The starting design is a nanobody that sits against a mostly helical surface of bacterial shikimate kinase, touching it with all three CDR loops and part of its framework. All structures and binding outcomes described here are computed, and none has been measured.

Target sequence: MSLKYKRITLIGMSGVGKTTFGKELAKQESYTFIDTDLLIEKQLHSKIKPYIKKYGEKNFKALEENTILNLPIDEHTIISTGGSVIYSENAMNYLKKESTIVYLKDSLKNIKNRIKDFNKRGLIMGNHDSLESLYNERRKYYENYADITINYPDFFSISKILHTITSHLS

Starting nanobody: EVQLVESGGGLVQPGGSLTLSCAASGSKYLIYWMAWYRQAPGKKRELVAGIGDAGIGVYADSVKGRFTISRDNAKNSVYLQMNSLRAEDTAVYYCAVLESGPDFEIHWGQGTLVTVSS

Computed backbone of the complex, before any changes:
């Protein structure tokens, strides 16, 4: 079964597996896969976390927006985005114009279990003191931008999550 | 193979100007990103300015308002206009391009020295 959508952008919290599932879906369906965080790290010649620590979140947001506005989004492309991309209206408008926005949604509980020390993960926290506060704020943005929201099944293996994603997009 | 030809480095007084240029040839794919990086002694190489195929540039805070990046897509060339140069701008400047092929492969120039000294 082939995917319904030719150009797909995955959004969602760090820890939902956007890159893992996006890459596997692209391999399965013979799509090109783009990870915007990896692309940004190549442009920086640096990891994102050290860059943000040295230059701040504002500078990272500007580079992220620039990267996305310059993306050549061709047919049969799946794009994995950073968790904070939803804070750039210009980037999100471009992605929404050029692709189908798919929100990969998992529960806060499951994300907590995968991100045991969120301060070490390089999450862009802004003014938030907890993962719960960040999750609740970002969920509103993700749901607002999404064309499709995919709720993860409970208690699951990678293969079951991939099947769920494939089924929703076929 | 992608080849990069850099030019424009040199010795300049504080407050002076230089233009760096870099031409890419031999690419198999669209050159998605062209940029200038610099490495001062004892420091890591870091982005100075970069510009994508759409012509939208980004700059390090330390160079905003003084440096201007531009590209000519027909010539696969990138330029860095450096004005109001300061001693802290002294570094080896590297041209780099990023092809939009399957791996987004980056290619580096050999580097050109910019020295800002009185």

Residues are numbered sequentially along each chain, not by an antibody scheme. In the binder's CDR1, Tyr32 rests against target Leu39, Asn70, Leu71 and Pro72 and hydrogen-bonds to the backbone of Thr67, while Trp33 lies on target Gln43. In CDR2, the backbones of Ala54 and Ile56 hydrogen-bond to target Asn70 and Asn66 respectively, and Val58 meets target Leu63 and Asn66. In CDR3, Leu98, Asp103 and Phe104 gather around target Lys42, with Phe104 also covering target Ile34 and Leu39.

From the binder's framework, Tyr37, Arg45 and Trp108 surround target His45, and Tyr37 also contacts target Gln43. Binder Glu46 makes polar contacts with target Lys54 and Tyr55, as does binder Asp61 with target Asn59. Each variant is an edit to the reference, meaning the best design so far, and is compared with it.

What happens with Val58Ser in CDR2?

Prediction: The variant ranks worse than the starting design, which remains the reference. Valine lies against target Leu63 and Asn66, whereas serine gives no reliably placed complex. A smaller, polar side chain is probably a poor partner for the nonpolar leucine.

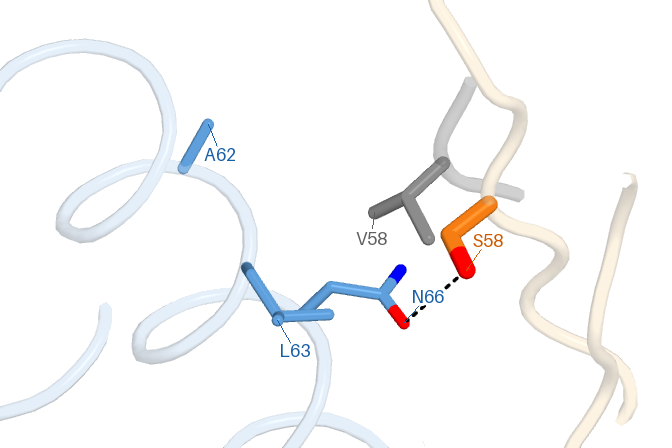
Val58Ser is shown with the old side chain in gray, the new one in orange, and target Ala62, Leu63 and Asn66 in blue. Throughout, dashed lines are the polar contacts of just the one model drawn; the discussion ignores those that don't recur across predictions.

How does Gly52Lys, also in CDR2, fare?

Prediction: Predicted affinity decreases, and the edit is dropped. Glycine only grazes target Asn70, and the lysine variant cannot be positioned with confidence. There may be too little room here for a long, charged side chain.

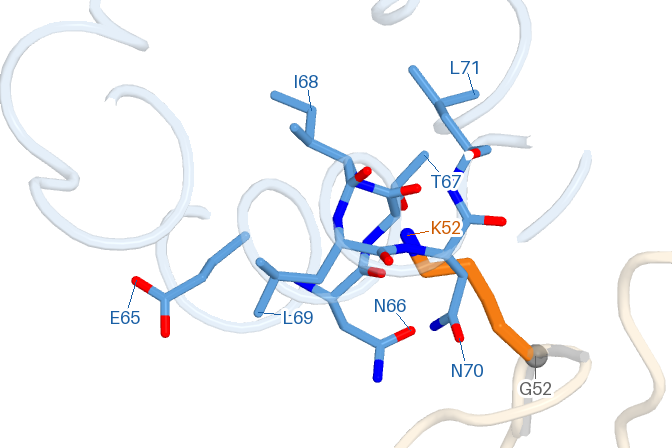
Gly52Lys is laid onto the reference pose, beside the target stretch from Glu65 to Leu71.

Does the CDR2 edit Ile56Leu make a difference?

Prediction: Predicted binding is essentially unchanged, so the reference keeps isoleucine. Leucine preserves the backbone hydrogen bond to target Asn66 and the packing against Leu69, and adds contact with Asn70. The two hydrophobic isomers seem to serve about equally well.

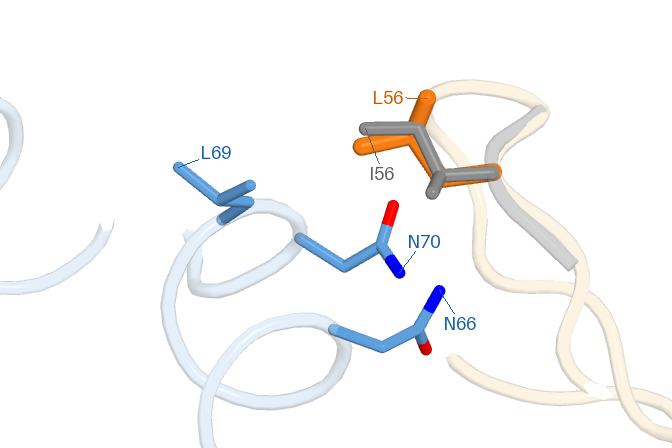
Ile56Leu is shown with target Asn66, Leu69 and Asn70.

What does Gly52Asp do in CDR2?

Prediction: This variant scores below the reference and is set aside. Glycine's light touch on target Asn70 gives way to an uncertain pose. Since positive and negative side chains both do worse, size or backbone shape is a likelier cause than the sign of the charge.

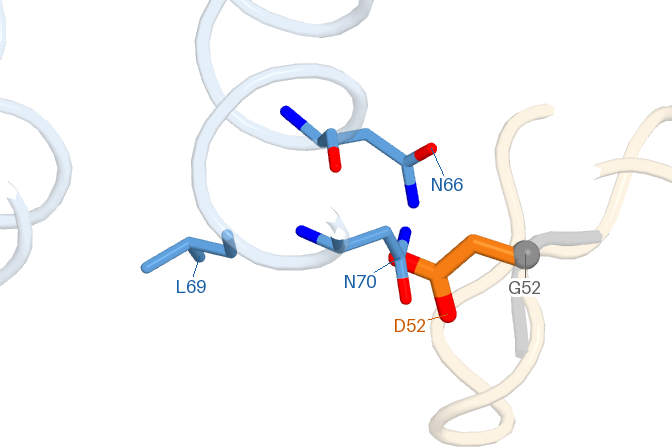
Gly52Asp is overlaid on the reference pose near target Asn66, Leu69 and Asn70.

What follows from Trp33Ala in CDR1?

Prediction: The nanobody is predicted to bind more weakly, and tryptophan stays. Its broad indole ring lies on target Gln43, a surface that alanine's methyl group presumably cannot cover. The variant has no dependable pose in which to check this.

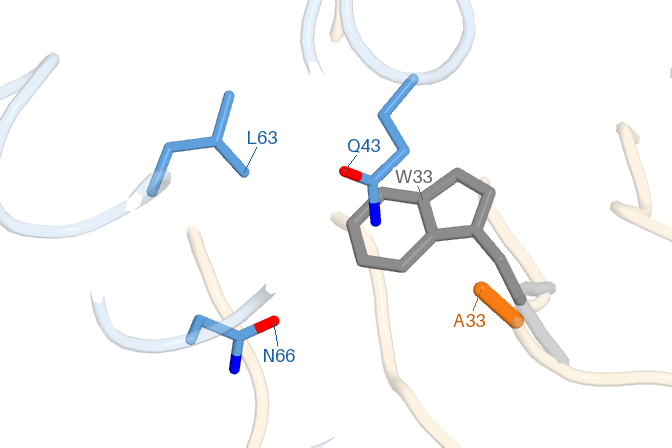
Trp33Ala is placed on the reference pose with target Gln43, Leu63 and Asn66.

How does Trp33Val compare with the reference?

Prediction: It ranks worse and is not kept. Valine is hydrophobic but short and branched, and with it in place of the ring against target Gln43, the binder's placement is uncertain. Nonpolar character alone appears insufficient at this position.

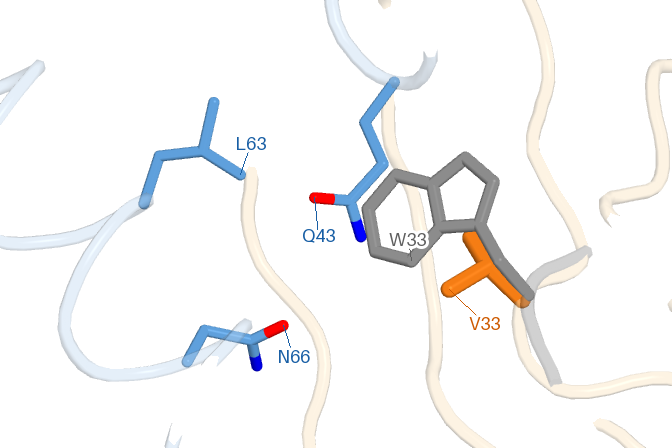
Trp33Val is superimposed on the reference pose beside target Gln43, Leu63 and Asn66.

What is the effect of Ile106Val in CDR3?

Prediction: Predicted affinity increases, and this variant becomes the reference. Valine is one carbon smaller than isoleucine, and both only brush target Lys42. Elsewhere, binder Tyr37 loses its packing against target Gln43. These contacts do not explain the gain.

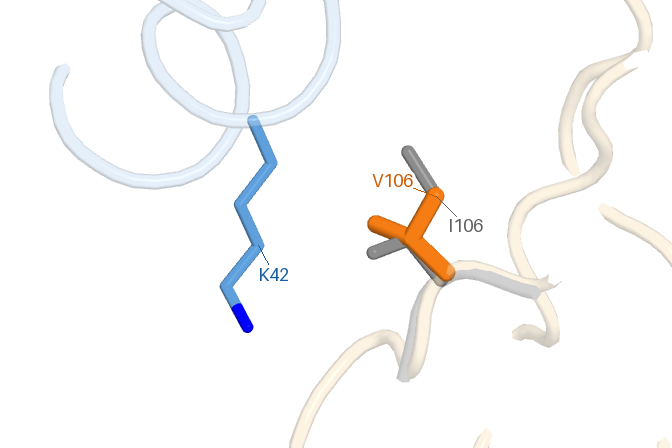
Ile106Val is shown next to target Lys42.

How does the design respond to Phe104Pro in CDR3?

Prediction: Predicted binding is greatly reduced, so phenylalanine is retained. Its ring covers the hydrophobic target residues Ile34 and Leu39, while the proline variant has no trustworthy pose. Proline both removes the aromatic surface and restricts the backbone, and either change could be responsible.

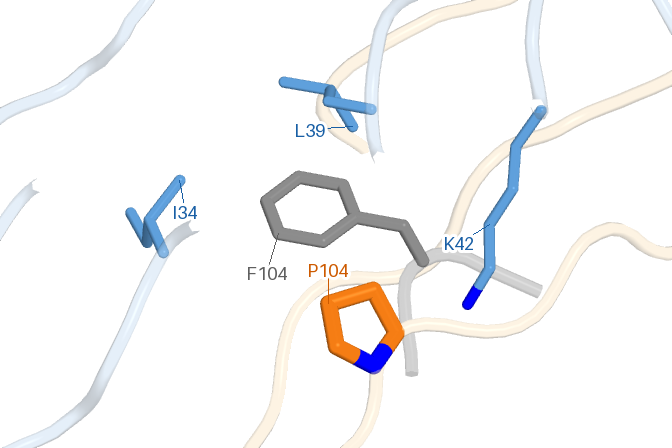
Phe104Pro is shown with target Ile34, Leu39 and Lys42.

Where does Val106Trp, in CDR3, rank?

Prediction: It scores far below the reference, which keeps valine. Valine sits just within reach of target Lys42, and tryptophan leaves the binding arrangement unresolved. Together with the preference for valine over isoleucine, this suggests that bulk is unwelcome here.

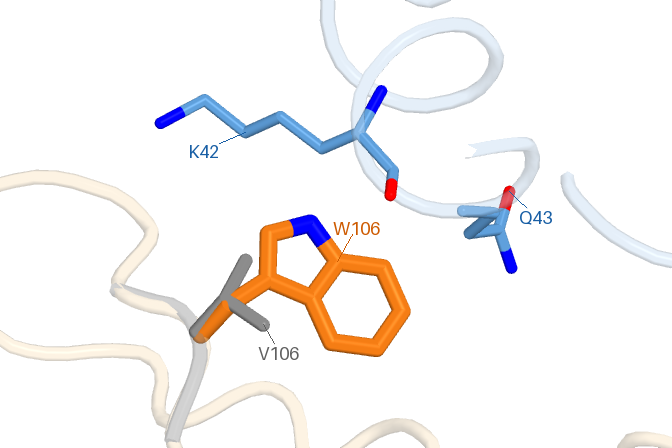
Val106Trp is laid onto the reference pose near target Lys42 and Gln43.

What comes of Gly52His in CDR2?

Prediction: Predicted affinity decreases sharply, and the edit is discarded. Glycine makes only glancing contact with target Asn70, and no convincing complex emerges with histidine. An imidazole ring may crowd the place where this loop approaches the target helix.

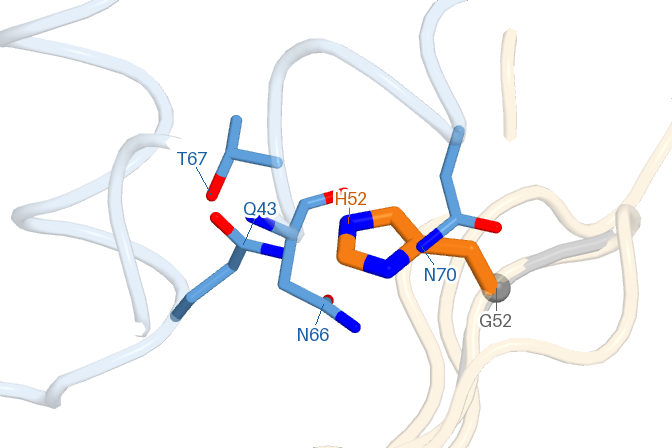
Gly52His is overlaid on the reference pose with target Gln43, Asn66, Thr67 and Asn70.

Does Gly57Gln, further along CDR2, alter the ranking?

Prediction: The variant ranks about level with the reference and is not carried forward. Glycine's backbone hydrogen bond to target Asn66 is replaced by a faint contact from glutamine. Meanwhile, binder Ile56 gains packing against target Asn66, and binder Tyr37 against target Gln43. The loss and gains may roughly cancel.

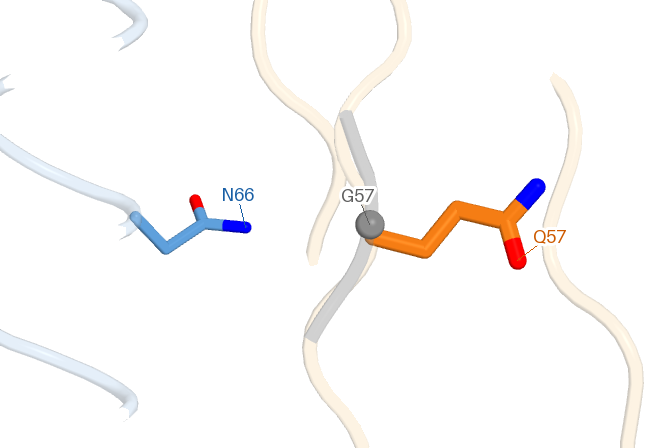
Gly57Gln is shown beside target Asn66.

What does Leu98Ile do in CDR3?

Prediction: Predicted binding is improved, and the edit joins Ile106Val in the reference. In the preceding reference, leucine only skims target Leu39, Lys42 and Gln43, whereas isoleucine packs against them. Branching closer to the backbone seems to put the same nonpolar volume where it can meet the leucine and the carbon chains of the lysine and glutamine.

Other shifts may contribute. Binder Tyr37 regains its packing against target Gln43 and binder Glu46 forms a salt bridge with target Lys54, while binder Tyr32 loses its packing against target Leu71.

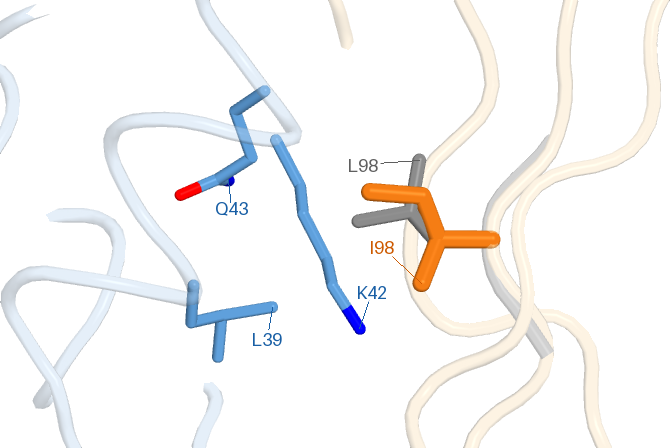
Leu98Ile is shown with target Leu39, Lys42 and Gln43.

How does Trp33Phe fare in CDR1?

Prediction: This variant is predicted to bind much more weakly and is dropped. Phenylalanine is aromatic, yet it yields no reliable counterpart to tryptophan's contact with target Gln43. The larger surface of the indole, or its particular shape, may be what matters.

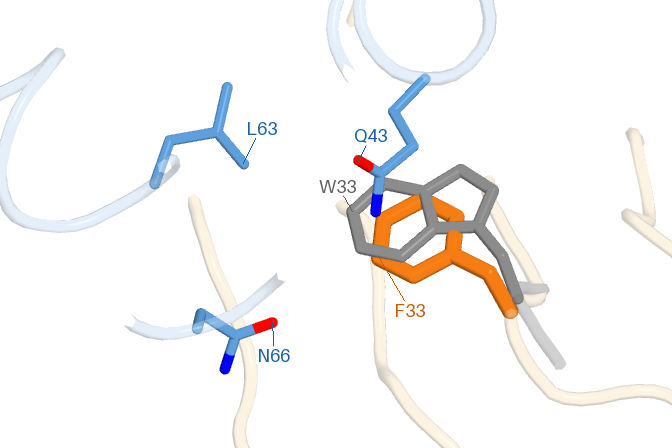
Trp33Phe is placed on the reference pose beside target Gln43, Leu63 and Asn66.

What happens with Gly52Ser in CDR2?

Prediction: The variant ranks far worse, so glycine stays next to target Asn70. Even this small side chain leaves the pose in doubt. Taken with lysine, aspartate and histidine, it points to either a very tight space or a backbone conformation that only glycine adopts easily.

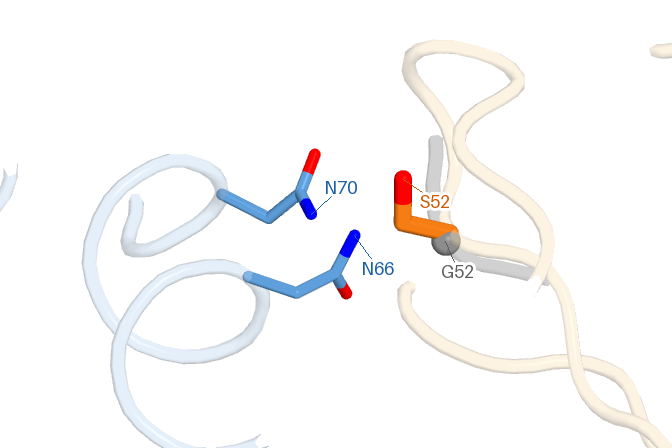
Gly52Ser is superimposed on the reference pose near target Asn66 and Asn70.

What is the effect of Trp33His in CDR1?

Prediction: Predicted binding is strongly reduced, and the reference is unchanged. Histidine offers a ring NH, as tryptophan does, but has less surface to lay against target Gln43, and its complex cannot be modelled with confidence. Every replacement tried here is smaller than tryptophan, consistent with a need for the full indole.

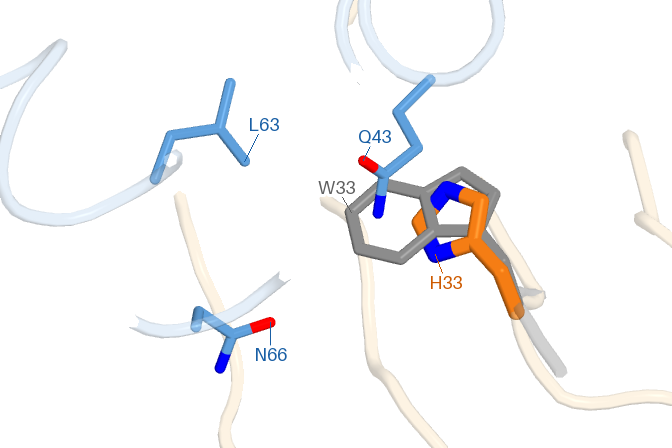
Trp33His is laid onto the reference pose with target Gln43, Leu63 and Asn66.

Where does the CDR3 edit Phe104Asp rank?

Prediction: It scores far below the reference and is set aside. Phenylalanine lies against target Ile34 and Leu39 while its backbone hydrogen-bonds to target Lys42, and aspartate gives no well-defined pose. Burying a charge on this nonpolar patch is likely to be costly, and loss of the aromatic ring would account for the proline result too.

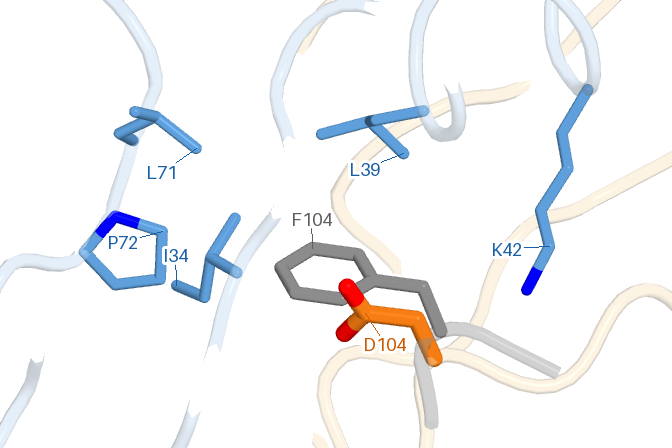
Phe104Asp is shown with target Ile34, Leu39, Lys42, Leu71 and Pro72.

How does the design respond to Ile98Pro in CDR3?

Prediction: Predicted affinity decreases steeply, and isoleucine is retained. It fits against target Leu39, Lys42 and Gln43, whereas the proline variant's placement is uncertain. Proline probably cannot fill the same space, and its lack of a backbone NH may distort the base of the loop.

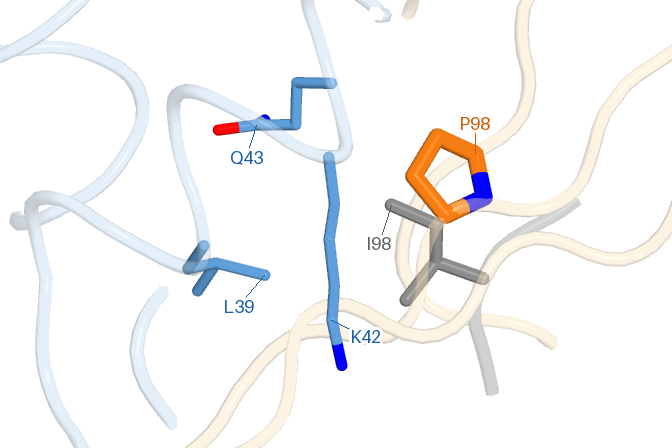
Ile98Pro is overlaid on the reference pose beside target Leu39, Lys42 and Gln43.

What follows from Asp103Gly in CDR3?

Prediction: The variant is predicted to bind more tightly and becomes the reference. Both residues hydrogen-bond to target Lys42 through the backbone, so that contact does not need the acidic side chain. Glycine may let the loop settle more comfortably, but the contacts themselves show no reason for the gain.

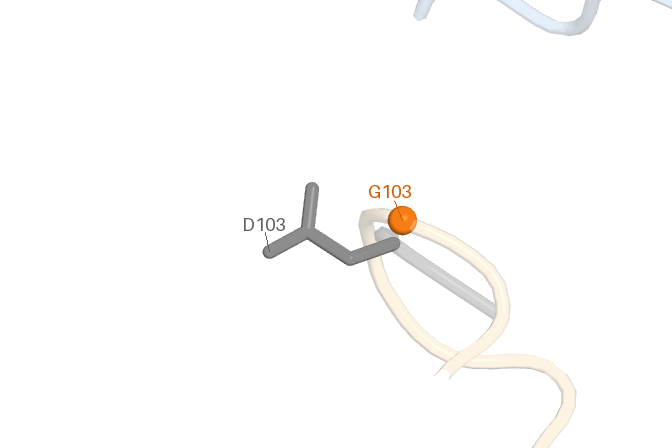
Asp103Gly is shown with no target residue close enough to be drawn.

The best design overall carries Leu98Ile/Asp103Gly/Ile106Val, all in CDR3. It ranks far better than the starting design, and its interface is predicted with moderate confidence.

Final nanobody: EVQLVESGGGLVQPGGSLTLSCAASGSKYLIYWMAWYRQAPGKKRELVAGIGDAGIGVYADSVKGRFTISRDNAKNSVYLQMNSLRAEDTAVYYCAVIESGPGFEVHWGQGTLVTVSS

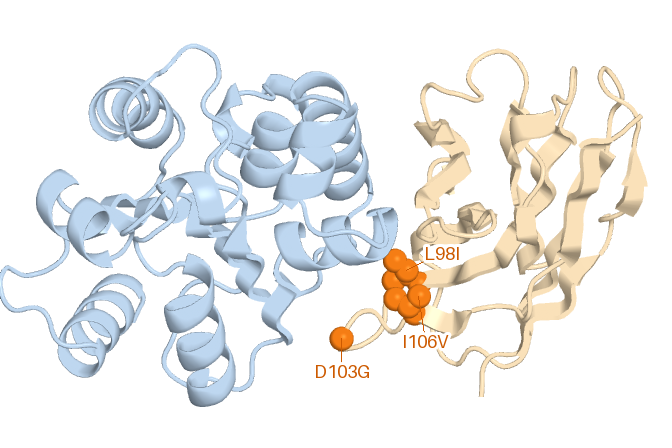
The whole final complex is shown with the target in pale blue, the binder in pale orange, and the side chains that differ from the start as orange spheres.

Against this target, the predictions favor a CDR3 that fits closely around target Ile34, Leu39, Lys42 and Gln43. In the binder, that means aromatic Phe104 on the hydrophobic patch, beta-branched Ile98 beside it, and compact Val106, which packs against target Lys42 in the final model. Binder position 103 contributes through its backbone, and glycine is preferred there to aspartate.

Elsewhere in the binder, they favor the full tryptophan ring at 33, which lies against target Gln43 and Leu63 in the final model, glycine at 52, and nonpolar valine over serine at 58. Leucine at 56 and glutamine at 57 are tolerated without clear benefit. Binder Tyr32 and Ala54, the Tyr37, Arg45 and Trp108 cluster around target His45, and the polar Glu46 and Asp61 complete the modelled interface, although no variant tests them. The changes the predictions disfavor are smaller residues at 33, a side chain at 52, bulk at 106, proline at 98 or 104, and an acidic residue in place of the ring at 104.